The target is a protein-tyrosine-phosphatase from Pseudomonadota.

Target sequence: MHSKIYWIETIANLRLAIMARPRAGDWLQDEISHWKESGVEIVVSLLESEEVSELELELEATFCRQNDIAFISFPIPDRGLPTDTQAALRLASTLTNTGKPVAIHCRAGIGRSSIMAAAVLITAGFTPEEALHAIQKARGLPIPDTDNQRNWVLELKS

Starting minibinder sequence: QPLTEEEKFTRLFAFALKMANKYLINATAKEAVKDPDFLKEVEDNGFTVEEFLDFVREYLGESALN

Folding the sequences together gives this model.
């Protein structure tokens, strides 16, 4: 049994997913092996360093690399926003330009993951409304977590 | 045709992620940059150690750097 990967319906050259954090401890290597088997080539963690310690995910990056998955850390405060919007947009654009399958996670795969995935979709040509709709359809529940997060997405310009 | 700044960054991004997967399983970036094989590979691909270290700091997290 593995944690679910929520692939978002996009255009042909954009393979993008959101997900909850992987289970830690004895589960972690299996979770990450499953990401590779599912086609994930890049993982973006939005967890802050304190969350990584709390959730016992210090080995996530190493296990990703051992499975030939590239690992990126781009911390966003829990229930918050990227501290630097332009840095988030540059990362979003660069992820799209790689052409590689990307999975983005935070703690639950609802708030922070949705707004970062929306940034990727917007830089790839989606309107903010189209991006949020596609992500909510994939996740199967309301996203993101807060009105501030939703408004941040709605105010992005590609 | 010269590369745009966006194209240069995308190439650095892809290269740095590949190097992280190769050299940062059992080492931090500050340890890896002392390895002569690492140094040669960075230079052969047209990048600098400083560009790699800046990438690690920005995108891989502090624990990967030190």
């Amino acid at each position: 049994m593995h944690s679910k990967i929520y692939w978002i319906e996009t255009i042909a050259n954009l393979r993008l997913a959101i997900m909850a954090r992987p289970r830690a401890g004895d589960w972690l290597q299996d979770e990450i092996s499953h990401w590779k088997e599912s086609g994930v080539e890049i993982v973006v963690s939005l967890l802050e360093s304190e969350e990584v310690s709390e959730l016992e995910l210090e080995l996530e990056a190493t296990f990703c690399r051992q499975n030939d998955i590239a690992f990126i850390s781009f911390p966003i405060p829990d229930r918050g926003l990227p501290t630097d919007t332009q840095a988030a947009l540059r990362l979003a654009s660069t992820l799209t330009n790689t052409g590689k399958p990307v999975a983005i996670h935070c703690r639950a795969g609802i708030g922070r993951s949705s707004i970062m995935a929306a940034a990727v979709l917007i830089t790839a040509g989606f309107t903010p409304e189209e991006a949020l709709h596609a992500i909510q359809k994939a996740r199967g529940l309301p996203i993101p977590d807060t009105d501030n997060q939703r408004n941040w997405v709605l105010e992005l310009k590609s | 045709q010269p590369l745009t700044e966006e194209e240069k960054f995308t190439r650095l991004f892809a290269f740095a992620l590949k190097m992280a997967n190769k050299y940062l399983i059992n080492a931090t970036a500050k340890e890896a940059v002392k390895d002569p094989d690492f140094l040669k590979e960075v230079e052969d691909n047209g990048f600098t150690v400083e560009e790699f270290l800046d990438f690690v700091r920005e995108y891989l997290g502090e624990s990967a750097l030190n």

All structures and outcomes described here are computed predictions, and none has been measured.

Problem: In round 1, what follows from changing the starting binder's leucine 24 to alanine?

Solution: The variant is predicted to bind far worse. Leu24 sits in a binder loop and rests against the target's Arg65, whereas with alanine the binder cannot be placed reliably. Arginine has a nonpolar stem beneath its charged tip, and a lone methyl group probably covers too little of it. The starting design remains the running best.

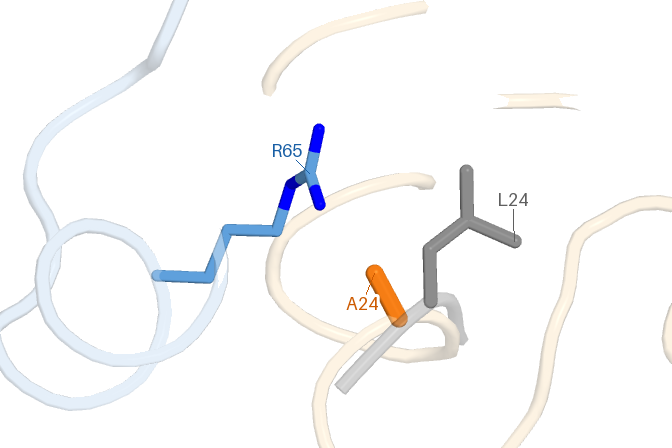
Leucine 24 to alanine is overlaid on the earlier pose, with the old side chain in gray, the new one in orange and target Arg65 in blue. In every panel, a dashed line is a polar contact in that particular model; the text counts only contacts that most of the models share.

Problem: Round 2 changes the same loop's leucine 24 to phenylalanine. How does the binder fare?

Solution: It is predicted to bind much worse than the running best. Leucine's contact with target Arg65 gives way to an uncertain binding arrangement. Both side chains are hydrophobic, which suggests that shape matters here too. Leu24 stays.

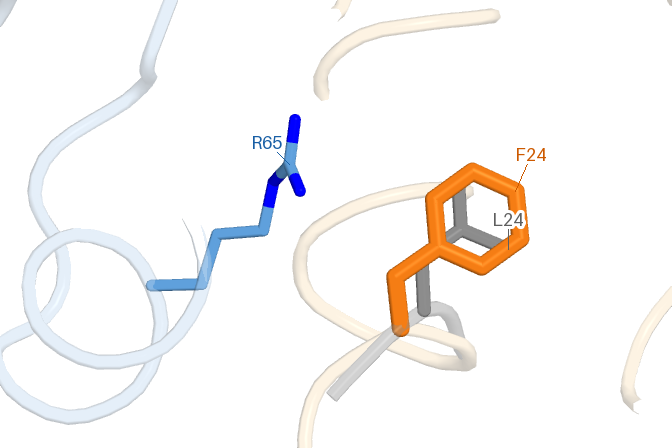
Leucine 24 to phenylalanine is shown beside target Arg65.

Problem: What happens when round 3 converts tyrosine 59 to isoleucine in the binder's fourth helix?

Solution: Predicted binding is far worse. Tyr59 lies against target Ile72 and Leu91, and its backbone forms a hydrogen bond with that of target Ser73. With isoleucine, no dependable complex emerges. A shorter, branched side chain may be unable to replace the broad ring, and the substitution is dropped.

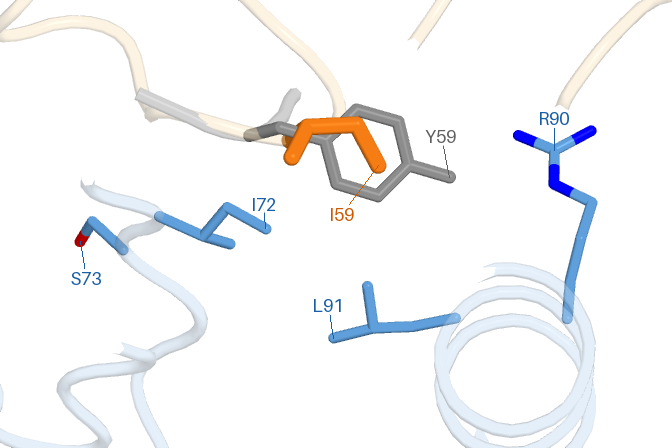
Tyrosine 59 to isoleucine is overlaid on the earlier pose near target Ile72, Ser73, Arg90 and Leu91.

Problem: Round 4 takes asparagine 21 to isoleucine in the binder's first helix. Does this help or hurt?

Solution: This design is predicted to bind much worse. Asn21 contacts target Arg65, but the variant has no clear position on the target. Isoleucine's side chain cannot form hydrogen bonds, so the site may prefer a small polar amide. Asn21 is retained.

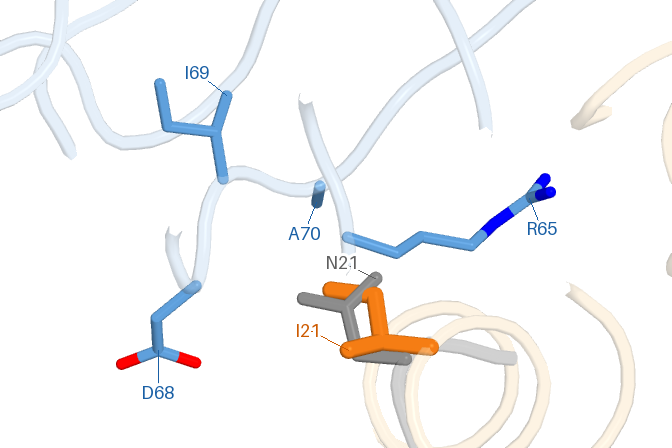
Asparagine 21 to isoleucine is overlaid on the earlier pose near target Arg65, Asp68, Ile69 and Ala70.

Problem: In round 5, what comes of changing phenylalanine 9 to tyrosine in the binder's first helix?

Solution: The binder is predicted to bind better and becomes the running best. Phe9 leans against target Arg90 and Thr94. Tyrosine preserves both contacts and adds a hydrogen bond to Arg90. The likely benefit is that its hydroxyl offers the arginine a polar partner without sacrificing the ring's fit.

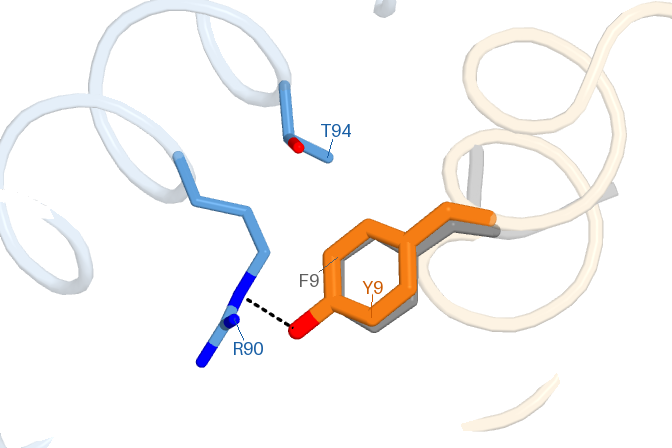
Phenylalanine 9 to tyrosine is shown with target Arg90 and Thr94.

Problem: With Tyr9 in place, round 6 changes arginine 11 to lysine in the same binder helix. What is the effect?

Solution: Lysine gives a design predicted to bind better, so it joins Tyr9 in the running best. Neither residue at position 11 touches the target consistently, and both are positively charged. The contacts do not explain this gain.

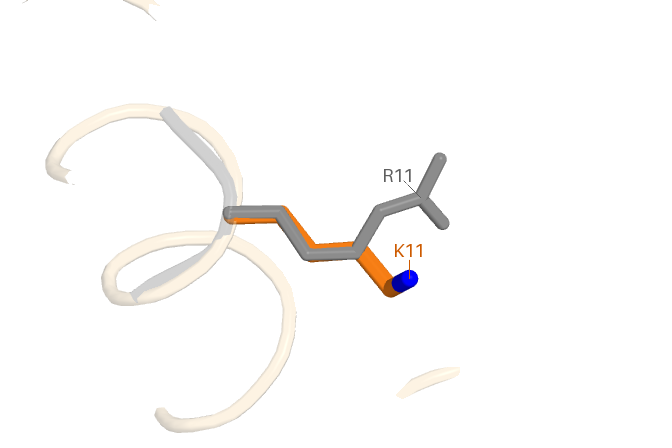
Arginine 11 to lysine is shown with no target residue near enough to draw.

Problem: How does the binder respond in round 7 to changing tyrosine 59 to methionine?

Solution: It is predicted to bind far worse. Met59 keeps the backbone hydrogen bond with target Ser73 and the contact with Leu91, but loses Ile72. Elsewhere, binder Thr10 loses its contact with target Asn97. Together with round 3, this suggests that the ring spans the two hydrophobic target residues better than either aliphatic replacement. Tyr59 stays.

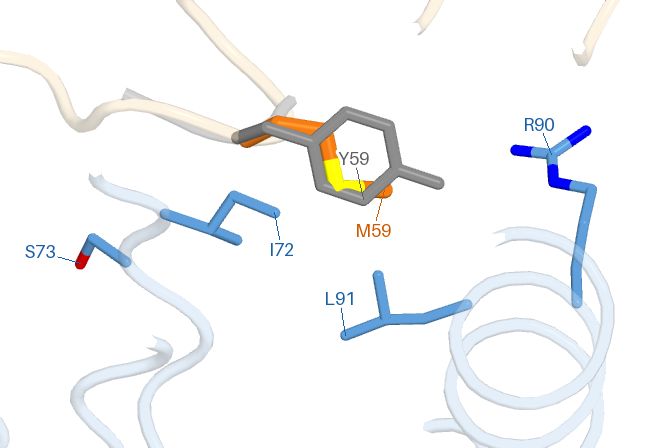
Tyrosine 59 to methionine is shown among target Ile72, Ser73, Arg90 and Leu91.

Problem: Round 8 turns isoleucine 25 to proline in the binder's loop. How does this compare with the running best?

Solution: The proline variant is predicted to bind much worse and is set aside. Old and new residues both rest against target Arg65 and Gln66, so the contacts leave the loss unexplained. Proline restricts the backbone and might strain the loop.

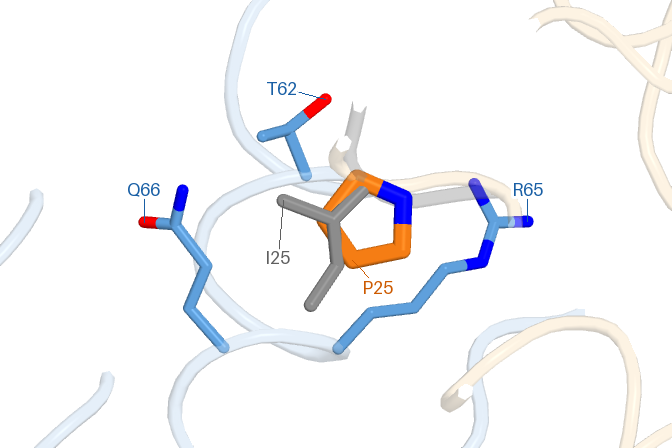
Isoleucine 25 to proline is shown beside target Thr62, Arg65 and Gln66.

Problem: What does changing the binder's asparagine 21 to tryptophan do in round 9?

Solution: It makes predicted binding far worse. In the running best, Asn21 touches target Arg65 and also forms a hydrogen bond to the backbone of target Ile69. With tryptophan, the binder's placement becomes unreliable. Neither this bulky ring nor the earlier isoleucine is likely to reproduce the amide's bond, and Asn21 remains.

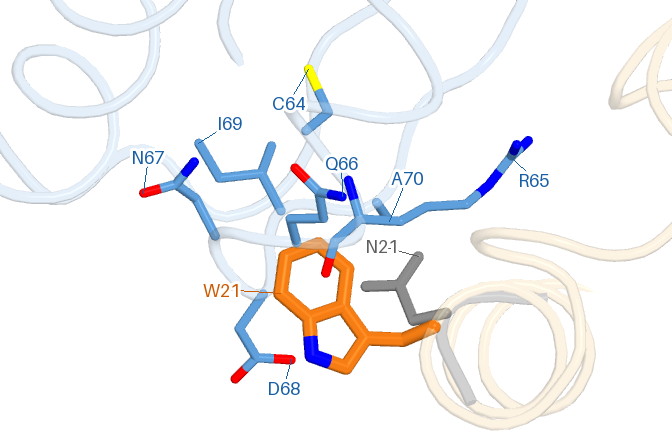
Asparagine 21 to tryptophan is overlaid on the earlier pose beside target residues Cys64 through Ala70.

Problem: Round 10 changes alanine 20 to tyrosine in the binder's first helix. What is the outcome?

Solution: The design is predicted to bind much worse, so Ala20 stays. Alanine only grazes target Arg65, and the tyrosine variant finds no convincing fit. A light contact need not mean spare room, and the ring may crowd the interface.

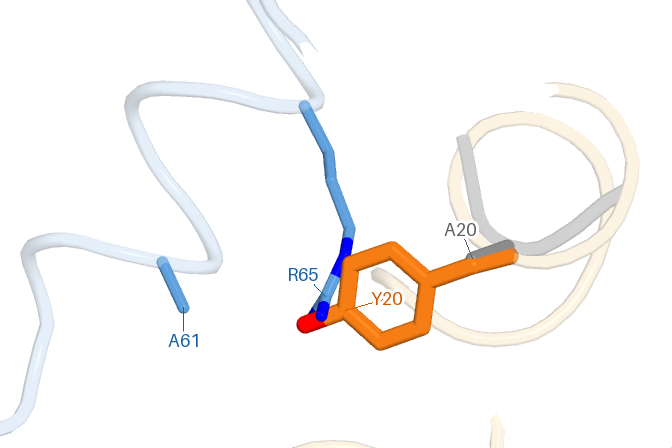
Alanine 20 to tyrosine is overlaid on the earlier pose near target Ala61 and Arg65.

Problem: In round 11, how does changing the binder loop's isoleucine 25 to tryptophan turn out?

Solution: Binding is predicted to be far worse. Ile25 sits snugly against target Arg65 and Gln66, while Trp25 merely brushes those residues and Thr62. The binder also loses Thr10's contact with target Asn97, Asn21's hydrogen bond to target Ile69 and Leu24's contact with target Arg65. Such scattered losses suggest that the large ring shifts the whole binder. Ile25 is kept.

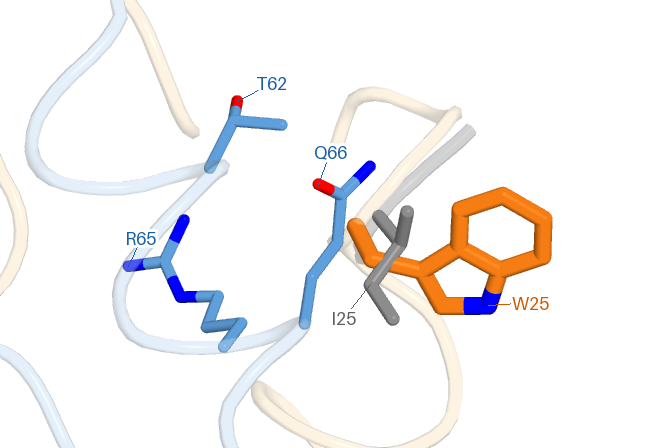
Isoleucine 25 to tryptophan is shown with target Thr62, Arg65 and Gln66.

Problem: Round 12 converts the binder's alanine 20 to glutamine. Which way does the prediction move?

Solution: The variant is predicted to bind much worse. Alanine's faint contact with target Arg65 is replaced by a poorly defined complex. Glutamine is slimmer and more flexible than tyrosine, yet it may still need more space than is available. The running best is unchanged.

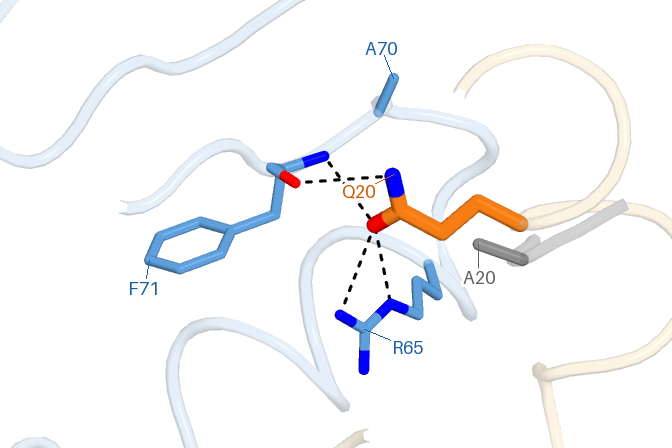
Alanine 20 to glutamine is shown near target Arg65, Ala70 and Phe71.

Problem: What results when round 13 changes alanine 14 to glutamate in the binder's first helix?

Solution: This version is predicted to bind better. Ala14 has no consistent contact with the target, whereas Glu14 reaches target Thr98. The longer side chain plausibly extends the interface. Its negative charge might also suit the nearby target Lys100, although no salt bridge between them is seen. Glu14 is carried forward with Tyr9 and Lys11.

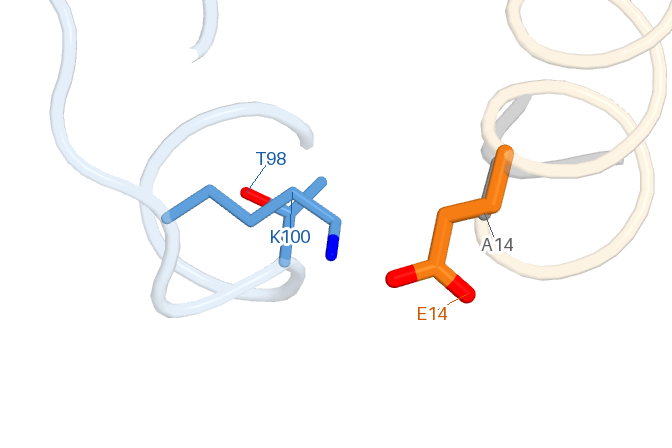
Alanine 14 to glutamate is shown beside target Thr98 and Lys100.

Problem: Round 14 takes leucine 60 to asparagine in the binder's fourth helix. How does the design fare?

Solution: It is predicted to bind far worse. Leu60 lightly touches target Arg65, Phe71, Ile72 and Ser73, while Asn60 forms a hydrogen bond to the backbone of Phe71. That bond may not repay the cost of removing an amide from water and losing leucine's hydrophobic bulk. Leu60 is retained.

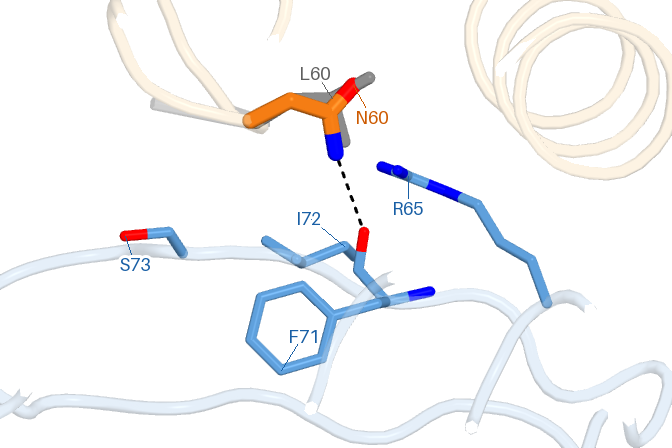
Leucine 60 to asparagine is shown with target Arg65, Phe71, Ile72 and Ser73.

Problem: In round 15, what is the effect of changing the binder's alanine 20 to arginine?

Solution: Much worse binding is predicted, and the substitution is discarded. Where alanine skims target Arg65, arginine leaves the binder without a trustworthy placement. Charge repulsion could contribute, but neutral tyrosine and glutamine also fare badly, making size the simpler shared explanation.

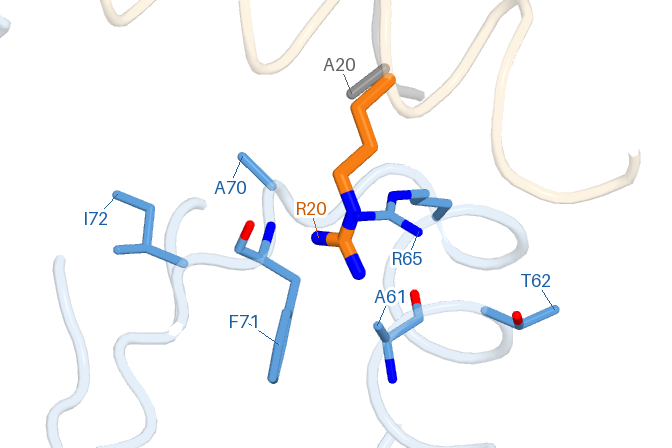
Alanine 20 to arginine is overlaid on the earlier pose near target Ala61, Thr62, Arg65, Ala70, Phe71 and Ile72.

Problem: Round 16 changes phenylalanine 13 to histidine in the binder's first helix. What follows?

Solution: With histidine, the binder is predicted to bind far worse. Phe13 nestles among target Ile72, Leu91, Thr94, Leu95 and Thr98, and the variant yields no reliable complex. This largely nonpolar patch between a strand and a helix probably suits a phenyl ring better than a smaller, polar imidazole. Phe13 stays.

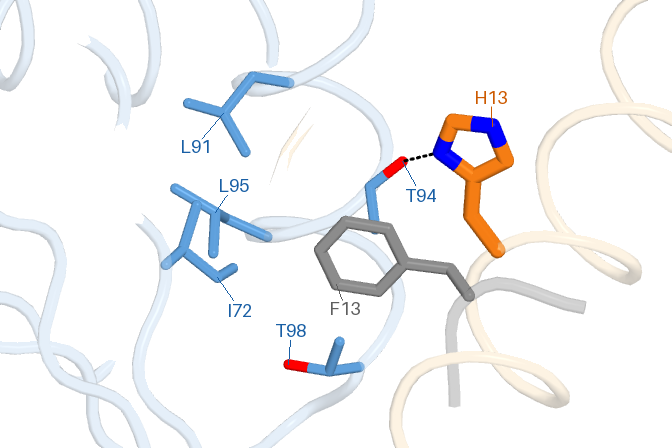
Phenylalanine 13 to histidine is shown among target Ile72, Leu91, Thr94, Leu95 and Thr98.

Problem: What happens when round 17 converts the binder loop's leucine 24 to aspartate?

Solution: The result is predicted to bind much worse, so Leu24 remains. Leucine lies against target Arg65. Aspartate could in principle form a salt bridge there, yet the binder's position becomes uncertain. Taken with alanine and phenylalanine, this points to a need for leucine's particular nonpolar shape.

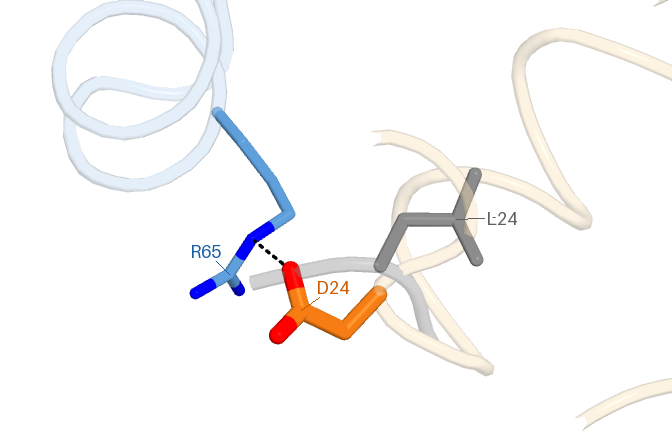
Leucine 24 to aspartate is shown beside target Arg65.

The overall best design comes from round 13 and combines phenylalanine 9 to tyrosine, arginine 11 to lysine and alanine 14 to glutamate. It is predicted to bind far better than the starting design, with a confidently modelled interface.

Final sequence: QPLTEEEKYTKLFEFALKMANKYLINATAKEAVKDPDFLKEVEDNGFTVEEFLDFVREYLGESALN

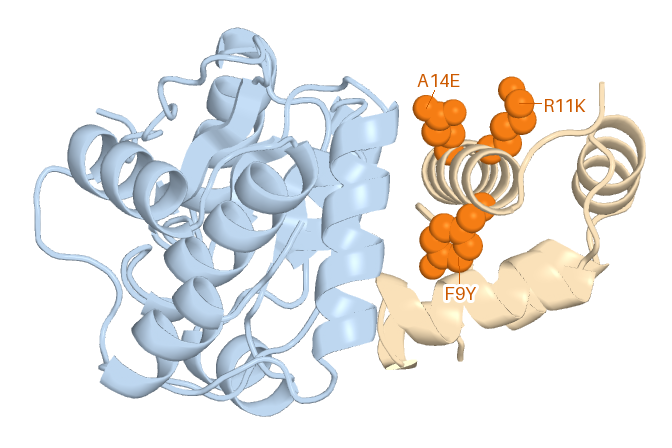
The whole final complex is shown with the target in pale blue, the binder in pale orange and the substituted side chains Tyr9, Lys11 and Glu14 as orange spheres.

For this target, the predictions favor aromatic side chains over the hydrophobic patch around its Ile72 and Leu91. Binder Phe13 and Tyr59 supply them, and Tyr59 also makes a backbone hydrogen bond with target Ser73. Beside them, binder Leu17, which is never varied, covers target Ala70 and Ile72.

Around that patch, the predictions favor side chains that combine close contact with a polar end: binder Tyr9 at target Arg90, Glu14 at target Thr98 and the compact Asn21 at the backbone of target Ile69. Binder Lys11 is preferred to arginine for reasons the contacts do not reveal. The model also has binder Glu6 hydrogen bonding to target Ser93 and Asn97, Thr10 touching target Asn97 and Glu58 forming a salt bridge with target Arg90, though no round tests their importance.

Near target Arg65, the predictions favor aliphatic binder residues: Leu24, Ile25, Leu60 and a small Ala20. They argue against enlarging binder positions 20, 21 or 25, putting isoleucine at 21 or proline at 25, replacing Leu24 or the ring of Tyr59, and making positions 13 or 60 polar, even where a new hydrogen bond forms.